# Editing a minibinder against a CsgH-like protein

The target is a CsgH-like domain-containing protein from Pontibacter.

Target sequence: MNLLLLMCLATIVFAGQQTQATPYDARIETEWQDGRLQISNVFENNSPGKANFTYKFRCSRQGRSGTSTTSQAGAFQAAPGQTVTLSQTTVSVSPADDLRLHLDVFRDGKPVATATYSSGQE

Starting binder, 64 residues: MNFFSFSVEFENPDGKVKRFEQEIEYDGKPVKITVRIIYPDGSKLIIIIEIDENGVVTVIIIEE

Backbone model:
Amino acid sequence: MNLLLLMCLATIVFAGQQTQATPYDARIETEWQDGRLQISNVFENNSPGKANFTYKFRCSRQGRSGTSTTSQAGAFQAAPGQTVTLSQTTVSVSPADDLRLHLDVFRDGKPVATATYSSGQE
Amino acid sequence: MNFFSFSVEFENPDGKVKRFEQEIEYDGKPVKITVRIIYPDGSKLIIIIEIDENGVVTVIIIEE
Repeated sequence: MNLLLLMCLATIVFAGQQTQATPYDARIETEWQDGRLQISNVFENNSPGKANFTYKFRCSRQGRSGTSTTSQAGAFQAAPGQTVTLSQTTVSVSPADDLRLHLDVFRDGKPVATATYSSGQE
Repeated sequence: MNFFSFSVEFENPDGKVKRFEQEIEYDGKPVKITVRIIYPDGSKLIIIIEIDENGVVTVIIIEE
């Protein structure tokens, strides 16, 4: 009779503790400067361990002058608590262009963080 | 050994396509690559790739 009550209590306790923080964070920061877009891809290792990572960054643009797709990939390390600037990209784009940015970060070939940016909400 | 790979494809409204690809093996020394590609129609693609001593990549892309 008492075993069922104990199992219910243990389940409630575990459900409350699982969603506080992610171990890895990726972000895309953008700034317009002199008619160009500056894009900074940034990664933070919020885990207790140093690790090796790879990243892929895609920039897709569609506008009246045509379309473009760029891709960047690289390898890096991040220590616990370290913030790493992966890449900075400057592109000549019109503010009216549809711009889509996608950053993926991988550990051991598995995705561990992602970030997206879209200038178009039509 | 660390690496950086880059590719770009531009397509203008009349369907003409420009492509560039580069792979760089990074060994801790700073890298600067400046590429200017002139296509048969006279259009240009200018790419500047830098990797600093900390491995931070900077890319500038200009189509003319």

All structures here are modeled, so read every effect on binding as a prediction rather than a measurement.

## 1. Position 63

Carrying E to Q at position 63, the binder is predicted to bind about as well as the starting design, our first baseline. E63 has no lasting contact with the target, whereas the neutral amide of Q63 hydrogen-bonds to target R61. That bond alone is apparently not enough, and the baseline stays.

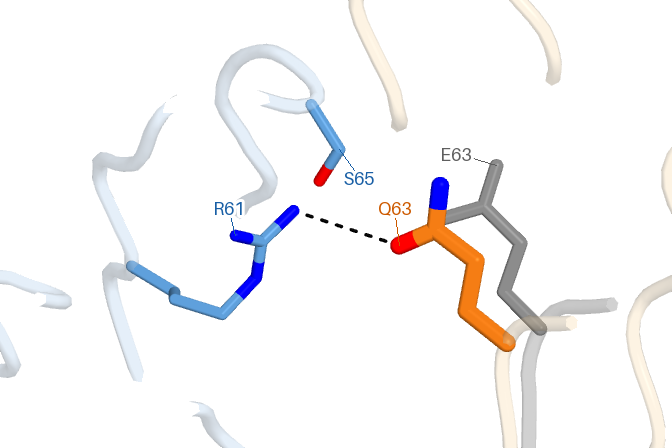
E to Q at binder position 63 near target R61 and S65, with the old side chain gray, the new one orange and target residues blue. The close-ups each come from a single predicted structure, whose polar contacts are dashed; only those that persist from model to model count as bonds in the text.

## 2. Positions 56 and 63

The mutant with V to L at position 56 and E to Q at 63 is a stronger predicted binder than the baseline. V56 only grazes target T85 and L86, while the longer leucine rests against T85. Q63 bonds to target R61 and adds a backbone hydrogen bond with S92. Since Q63 alone made no difference, leucine probably supplies the gain, perhaps with its help. Both edits enter the baseline.

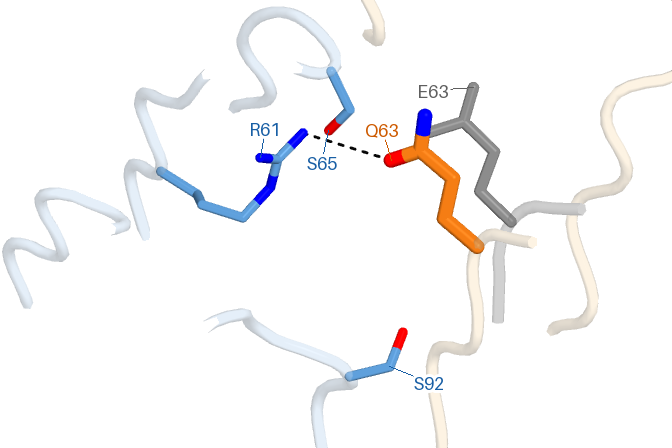
E to Q at position 63, with target R61, S65 and S92.

## 3. Positions 12, 56, 57 and 60

If the binder is edited by N to M at position 12, L to G at 56, V to L at 57 and I to T at 60, it is expected to bind far less strongly. This mutant cannot be placed reliably on the target, so its contacts are unknown. Glycine removes the side chain that met target T85 and favors strands poorly, which may contribute. The baseline stands.

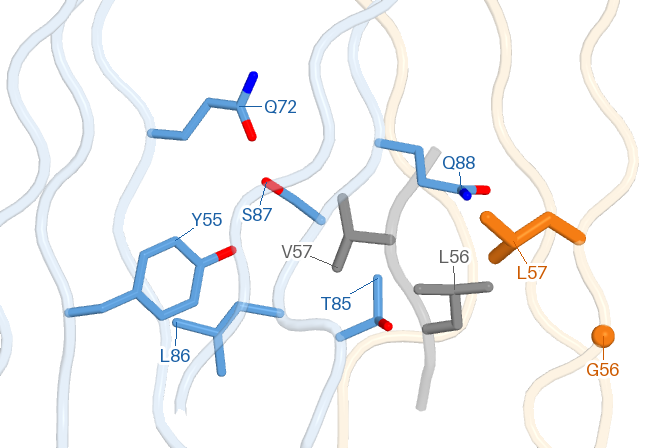
V to L at 57 and L to G at 56, laid onto the earlier design's pose, near target T85 to Q88.

## 4. Position 13

As a result of P to K at position 13, predicted affinity is gained. Binder P13, in a loop, sits against target S65 and G66, whereas lysine only brushes R64, S65 and G66. These lighter contacts do not explain the improvement. K13 is carried forward.

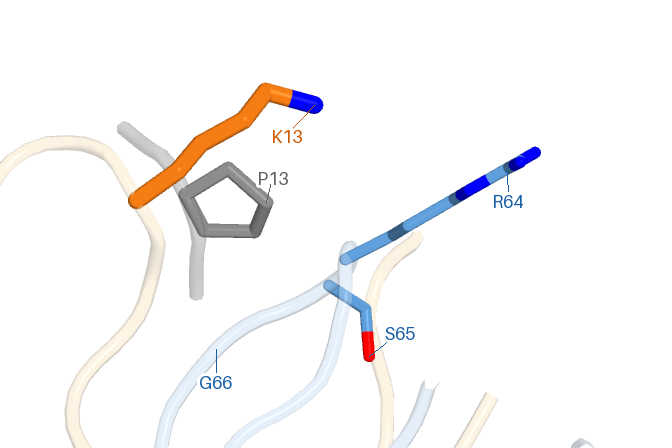
P to K at position 13, beside target R64, S65 and G66.

## 5. Positions 3, 5, 12 and 63

Carrying F to L at position 3, S to I at 5, N to L at 12 and Q to D at 63, the binder is greatly impaired in modeled binding. Binder Q63 hydrogen-bonds with target R61, G66, S68 and S92, but the shorter, charged aspartate merely skims S92. L3 loses the backbone pairing with target A75, I5 keeps that with A73, and L12 stays peripheral. Small gains elsewhere do not compensate, and the baseline holds.

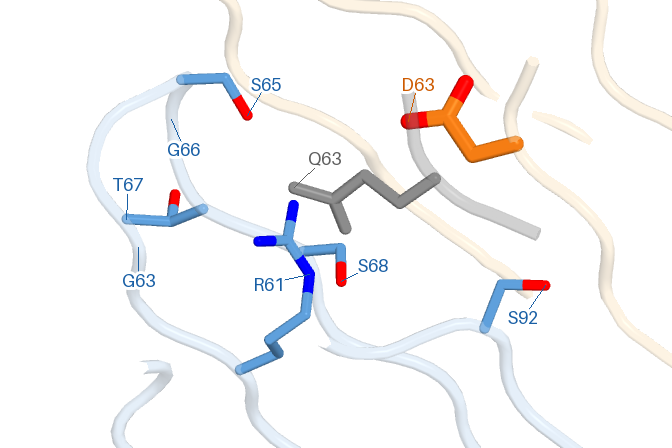
Q to D at position 63, with target R61, S65 to S68 and S92.

## 6. Position 3

The mutant with only F to L at position 3 is much like the baseline in predicted binding. It gives up close contact with target G74 and A75, along with the backbone bond to A75. This end of the binder's first strand seems forgiving, so the previous loss probably involves the other edits. F3 stays.

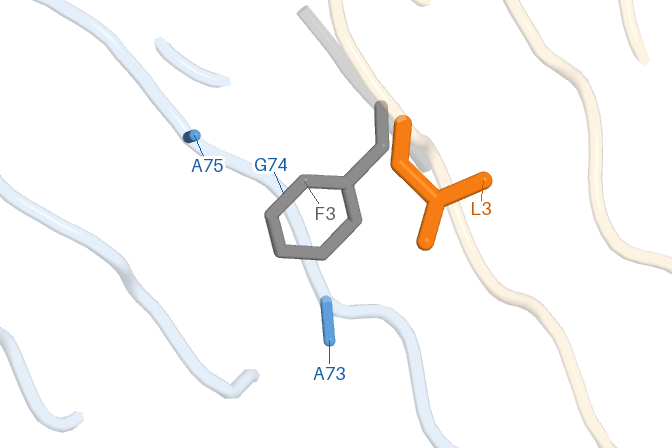
F to L at position 3, beside target A73, G74 and A75.

## 7. Positions 7, 9, 10 and 58

With S to T at position 7, E to D at 9, F to Y at 10 and T to N at 58, the binder is expected to bind less strongly. T7 and D9 keep their backbone bonds to target S71 and T69. Binder F10 lies against target G66, T67 and S68, while tyrosine sits more loosely here. N58 still just grazes target Q88, though asparagine suits a strand less well than threonine. No single cause is isolated, and nothing is kept.

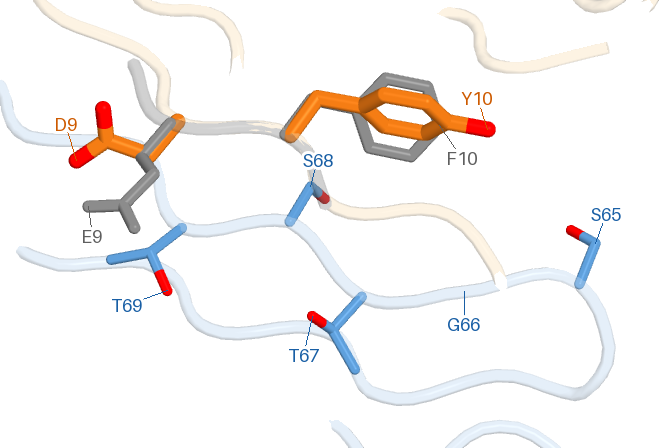
F to Y at 10 and E to D at 9, along target S65 to T69.

## 8. Positions 4 and 5

As a result of F to R at position 4 and S to E at 5, much predicted affinity is lost. The ring of binder F4 lies against target Q72, whereas arginine only brushes Y55 and A73 to A75. E5 preserves the backbone bond to target A73, but binder F10 slips from G66 and T67. A flexible, charged side chain is plausibly a poor substitute for a flat ring. The baseline remains.

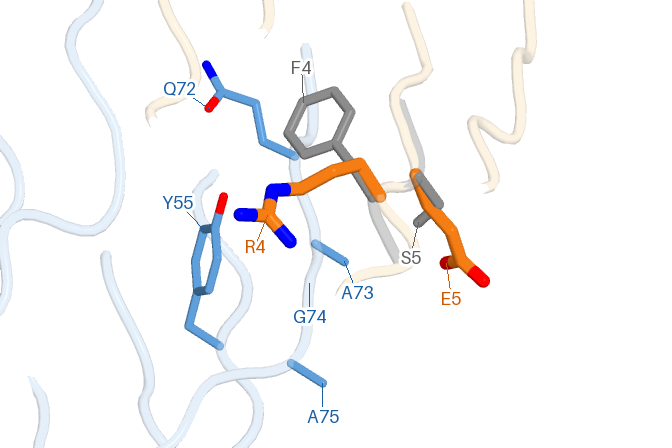
F to R at 4 and S to E at 5, with target Y55 and Q72 to A75.

## 9. Positions 4 and 9

Carrying F to V at position 4 and E to K at 9, the binder is predicted to be severely impaired. Valine is nonpolar but short, and no longer reaches target Q72. K9 retains the backbone bond to target T69. Binder F6, F10 and V59 also lose contacts, suggesting that F4 helps seat its neighbors, though the charge reversal may matter too. Both edits are dropped.

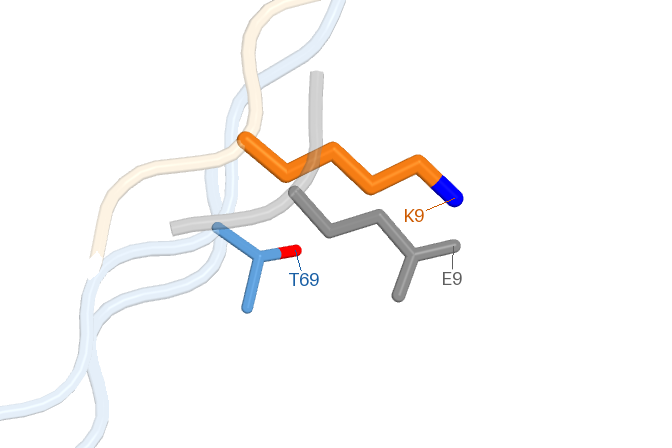
E to K at position 9, beside target T69.

## 10. Positions 1 and 61

The mutant with M to F at position 1 and I to T at 61 is a much weaker predicted binder. Binder position 1 scarcely engages the target either way. T61 keeps the backbone bonds to target T90 and S92 but loses isoleucine's contact with T70 and T89. The likely lesson is that backbone pairing needs nonpolar bulk alongside it. The baseline is unchanged.

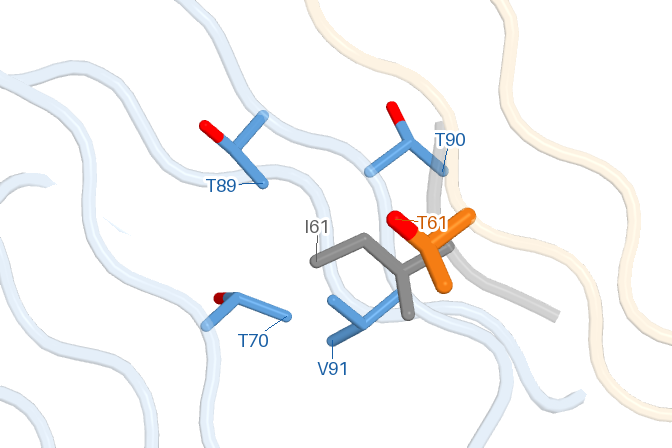
I to T at position 61, among target T70, T89, T90 and V91.

## 11. Positions 4, 6, 11 and 13

If edited by F to L at position 4, F to S at 6, E to V at 11 and K to E at 13, the binder is expected to bind far more weakly. L4 and S6 make only glancing contact where the rings covered target Q72 and T70. V11 keeps its backbone bond to target T67 and E13 meets S65, while binder F10 and V59 lose contacts. The missing aromatic surface is a plausible cause. None is kept.

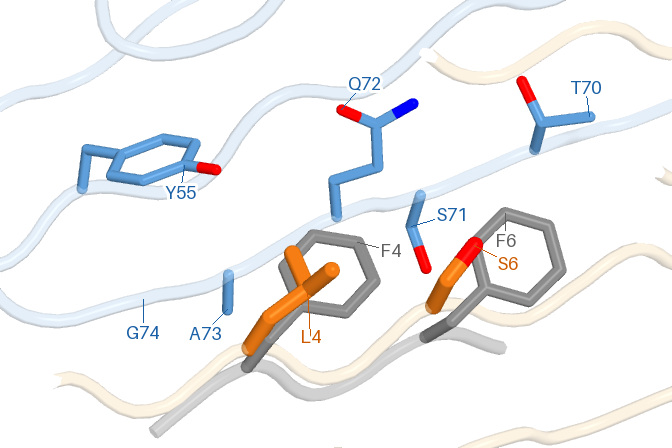
F to L at 4 and F to S at 6, with target Y55 and T70 to G74.

## 12. Positions 2, 10, 56 and 58

As a result of N to H at position 2, F to M at 10, L to D at 56 and T to V at 58, modeled affinity is lost. M10 reaches target S68 but lacks the ring's spread over G66 and T67. Short, charged D56 leaves target T85. H2 and V58 remain marginal, so the lost packing is the likelier explanation. The baseline continues.

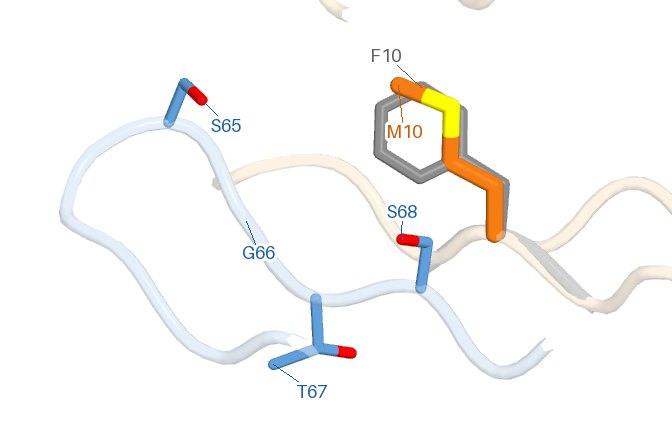
F to M at position 10, beside target S65 to S68.

## 13. Positions 7, 11, 13 and 63

Carrying S to T at position 7, E to D at 11, K to P at 13 and Q to P at 63, the binder is heavily impaired in predicted binding. T7 and D11 keep their backbone bonds, and P13 makes no lasting contact. P63, which cannot donate a hydrogen bond, leans on target R61 without glutamine's polar network. Binder F10 also leaves target G66. Any of these changes may contribute, and all are discarded.

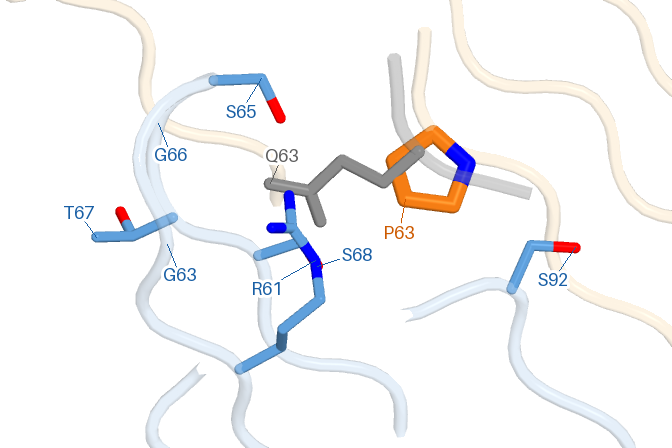
Q to P at position 63, with target R61, S65 to S68 and S92.

## 14. Positions 6 and 11

The mutant with F to Y at position 6 and E to L at 11 is a far weaker predicted binder. Y6 still covers target T70 and Q72, and L11 still pairs with T67. Yet binder F10 loses target G66 and T67, and V59 loses Q72. The added hydroxyl may disturb the fit, or glutamate may matter near target R61 and R64; the contacts cannot decide. The baseline stays.

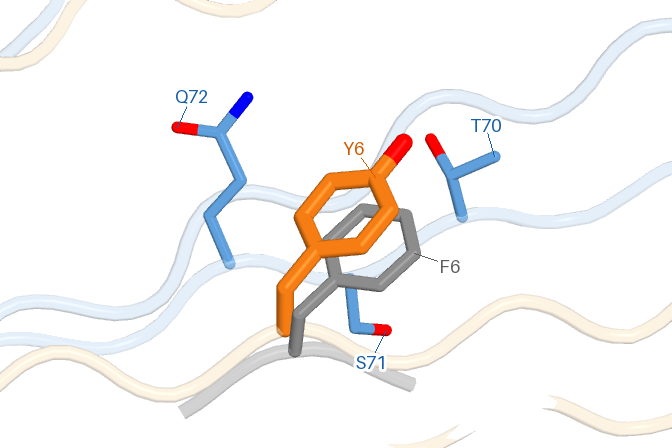
F to Y at position 6, against target T70, S71 and Q72.

## 15. Positions 1, 7, 9 and 63

With M to E at position 1, S to T at 7, E to D at 9 and Q to P at 63, the binder is expected to bind about as strongly. E1 remains peripheral, and T7 and D9 keep their backbone bonds. P63 rests against target R61 and S92, so glutamine's hydrogen bonds appear dispensable here. This shifts suspicion in mutant 13 toward positions 11 and 13. The baseline is retained.

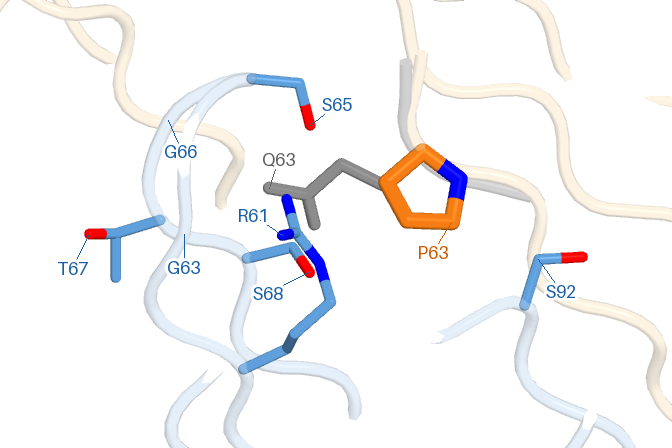
Q to P at position 63, near target R61, S65 to S68 and S92.

## 16. Positions 10, 13, 39 and 63

As a result of F to Y at position 10, K to P at 13, Y to F at 39 and Q to T at 63, predicted affinity is gained. Y10 covers target G66 to S68 and hydrogen-bonds to the backbone of S65, as phenylalanine's ring cannot. T63 bonds to target R61 and S65 and keeps the backbone bond with S92. P13 meets target S65, binder I62 gains contact with S92, and position 39 stays off the interface.

Y10 and P13 each appeared in weaker mutants, so the benefit may depend on this combination around the target's loop. All four edits enter the baseline.

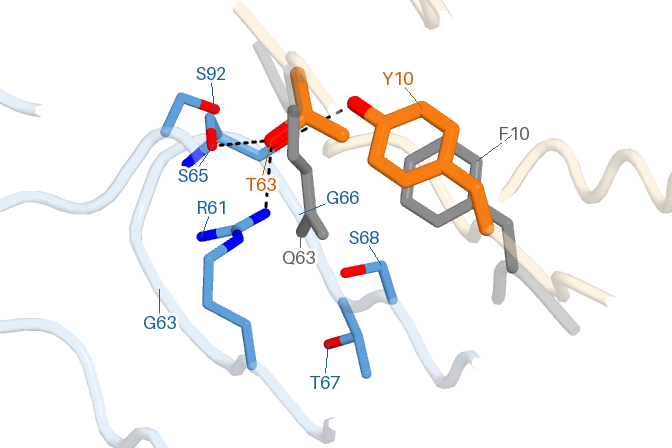
F to Y at 10 and Q to T at 63, with target R61, S65 to S68 and S92.

## 17. Position 7

Carrying S to H at position 7, the binder is essentially unchanged in predicted binding. Both residues pair with target S71 through the backbone, which probably explains why a larger side chain is tolerated. S7 stays.

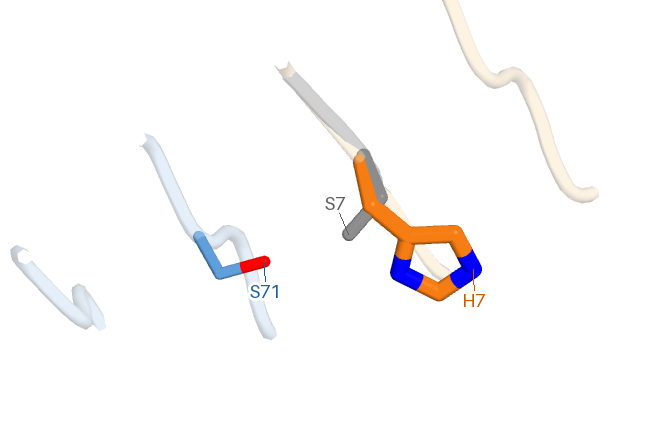
S to H at position 7, beside target S71.

## 18. Positions 12 and 56

The mutant with N to D at position 12 and L to N at 56 is a much weaker predicted binder. D12 loses a faint contact with target G66, and polar N56 lets go of T85. Binder V57 loses target S87 and its backbone bond to Q88, and V59 leaves Q72. This suggests that leucine holds down that end of the strand, although D12 may contribute. Neither edit is kept.

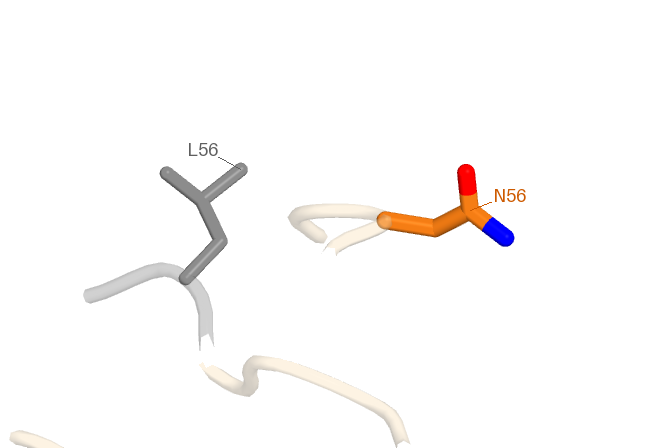
L to N at position 56, with the old binder laid onto the new pose and no target residue close enough to draw.

## What this target wants

The best design overall is mutant 16, which has a confidently modeled interface and is predicted to bind far better than the start. Its net edits are F to Y at position 10, Y to F at 39, V to L at 56 and E to T at 63.

Final binder: MNFFSFSVEYENPDGKVKRFEQEIEYDGKPVKITVRIIFPDGSKLIIIIEIDENGLVTVIIITE

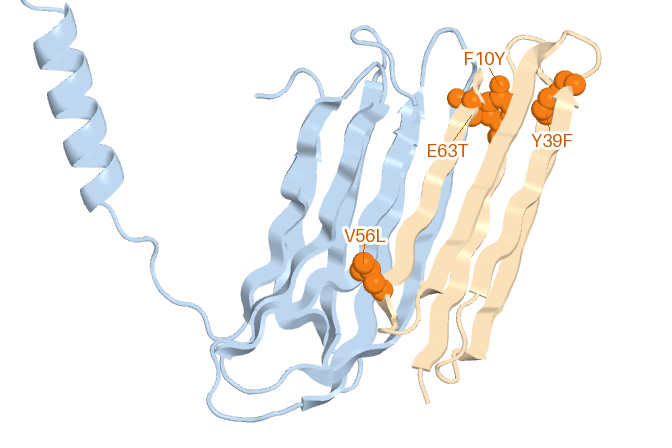
The final complex, with the target pale blue, the binder pale orange and side chains that differ from the start as orange spheres.

The predictions favor a binder that pairs with two target strands: binder positions 3, 5, 7, 9 and 11 along target A75 to T67, and 57, 59 and 61 along Q88 to S92. For packing, they favor phenylalanine at binder positions 4 and 6 over target Q72 and T70, leucine at 56 against T85, and isoleucine at 61 near T70. Binder V8, V57, V59 and I62 add nonpolar contact. At the target's S65 loop, they favor an aromatic residue at 10, best as tyrosine together with P13 and a small hydrogen-bonding threonine at 63.

Binder positions 3 and 7 tolerate the single edits tried. The predictions disfavor replacing F4, F6 or E11, shrinking I61, and putting glycine or a short polar residue at 56, though each of these warnings comes from mutants with several edits.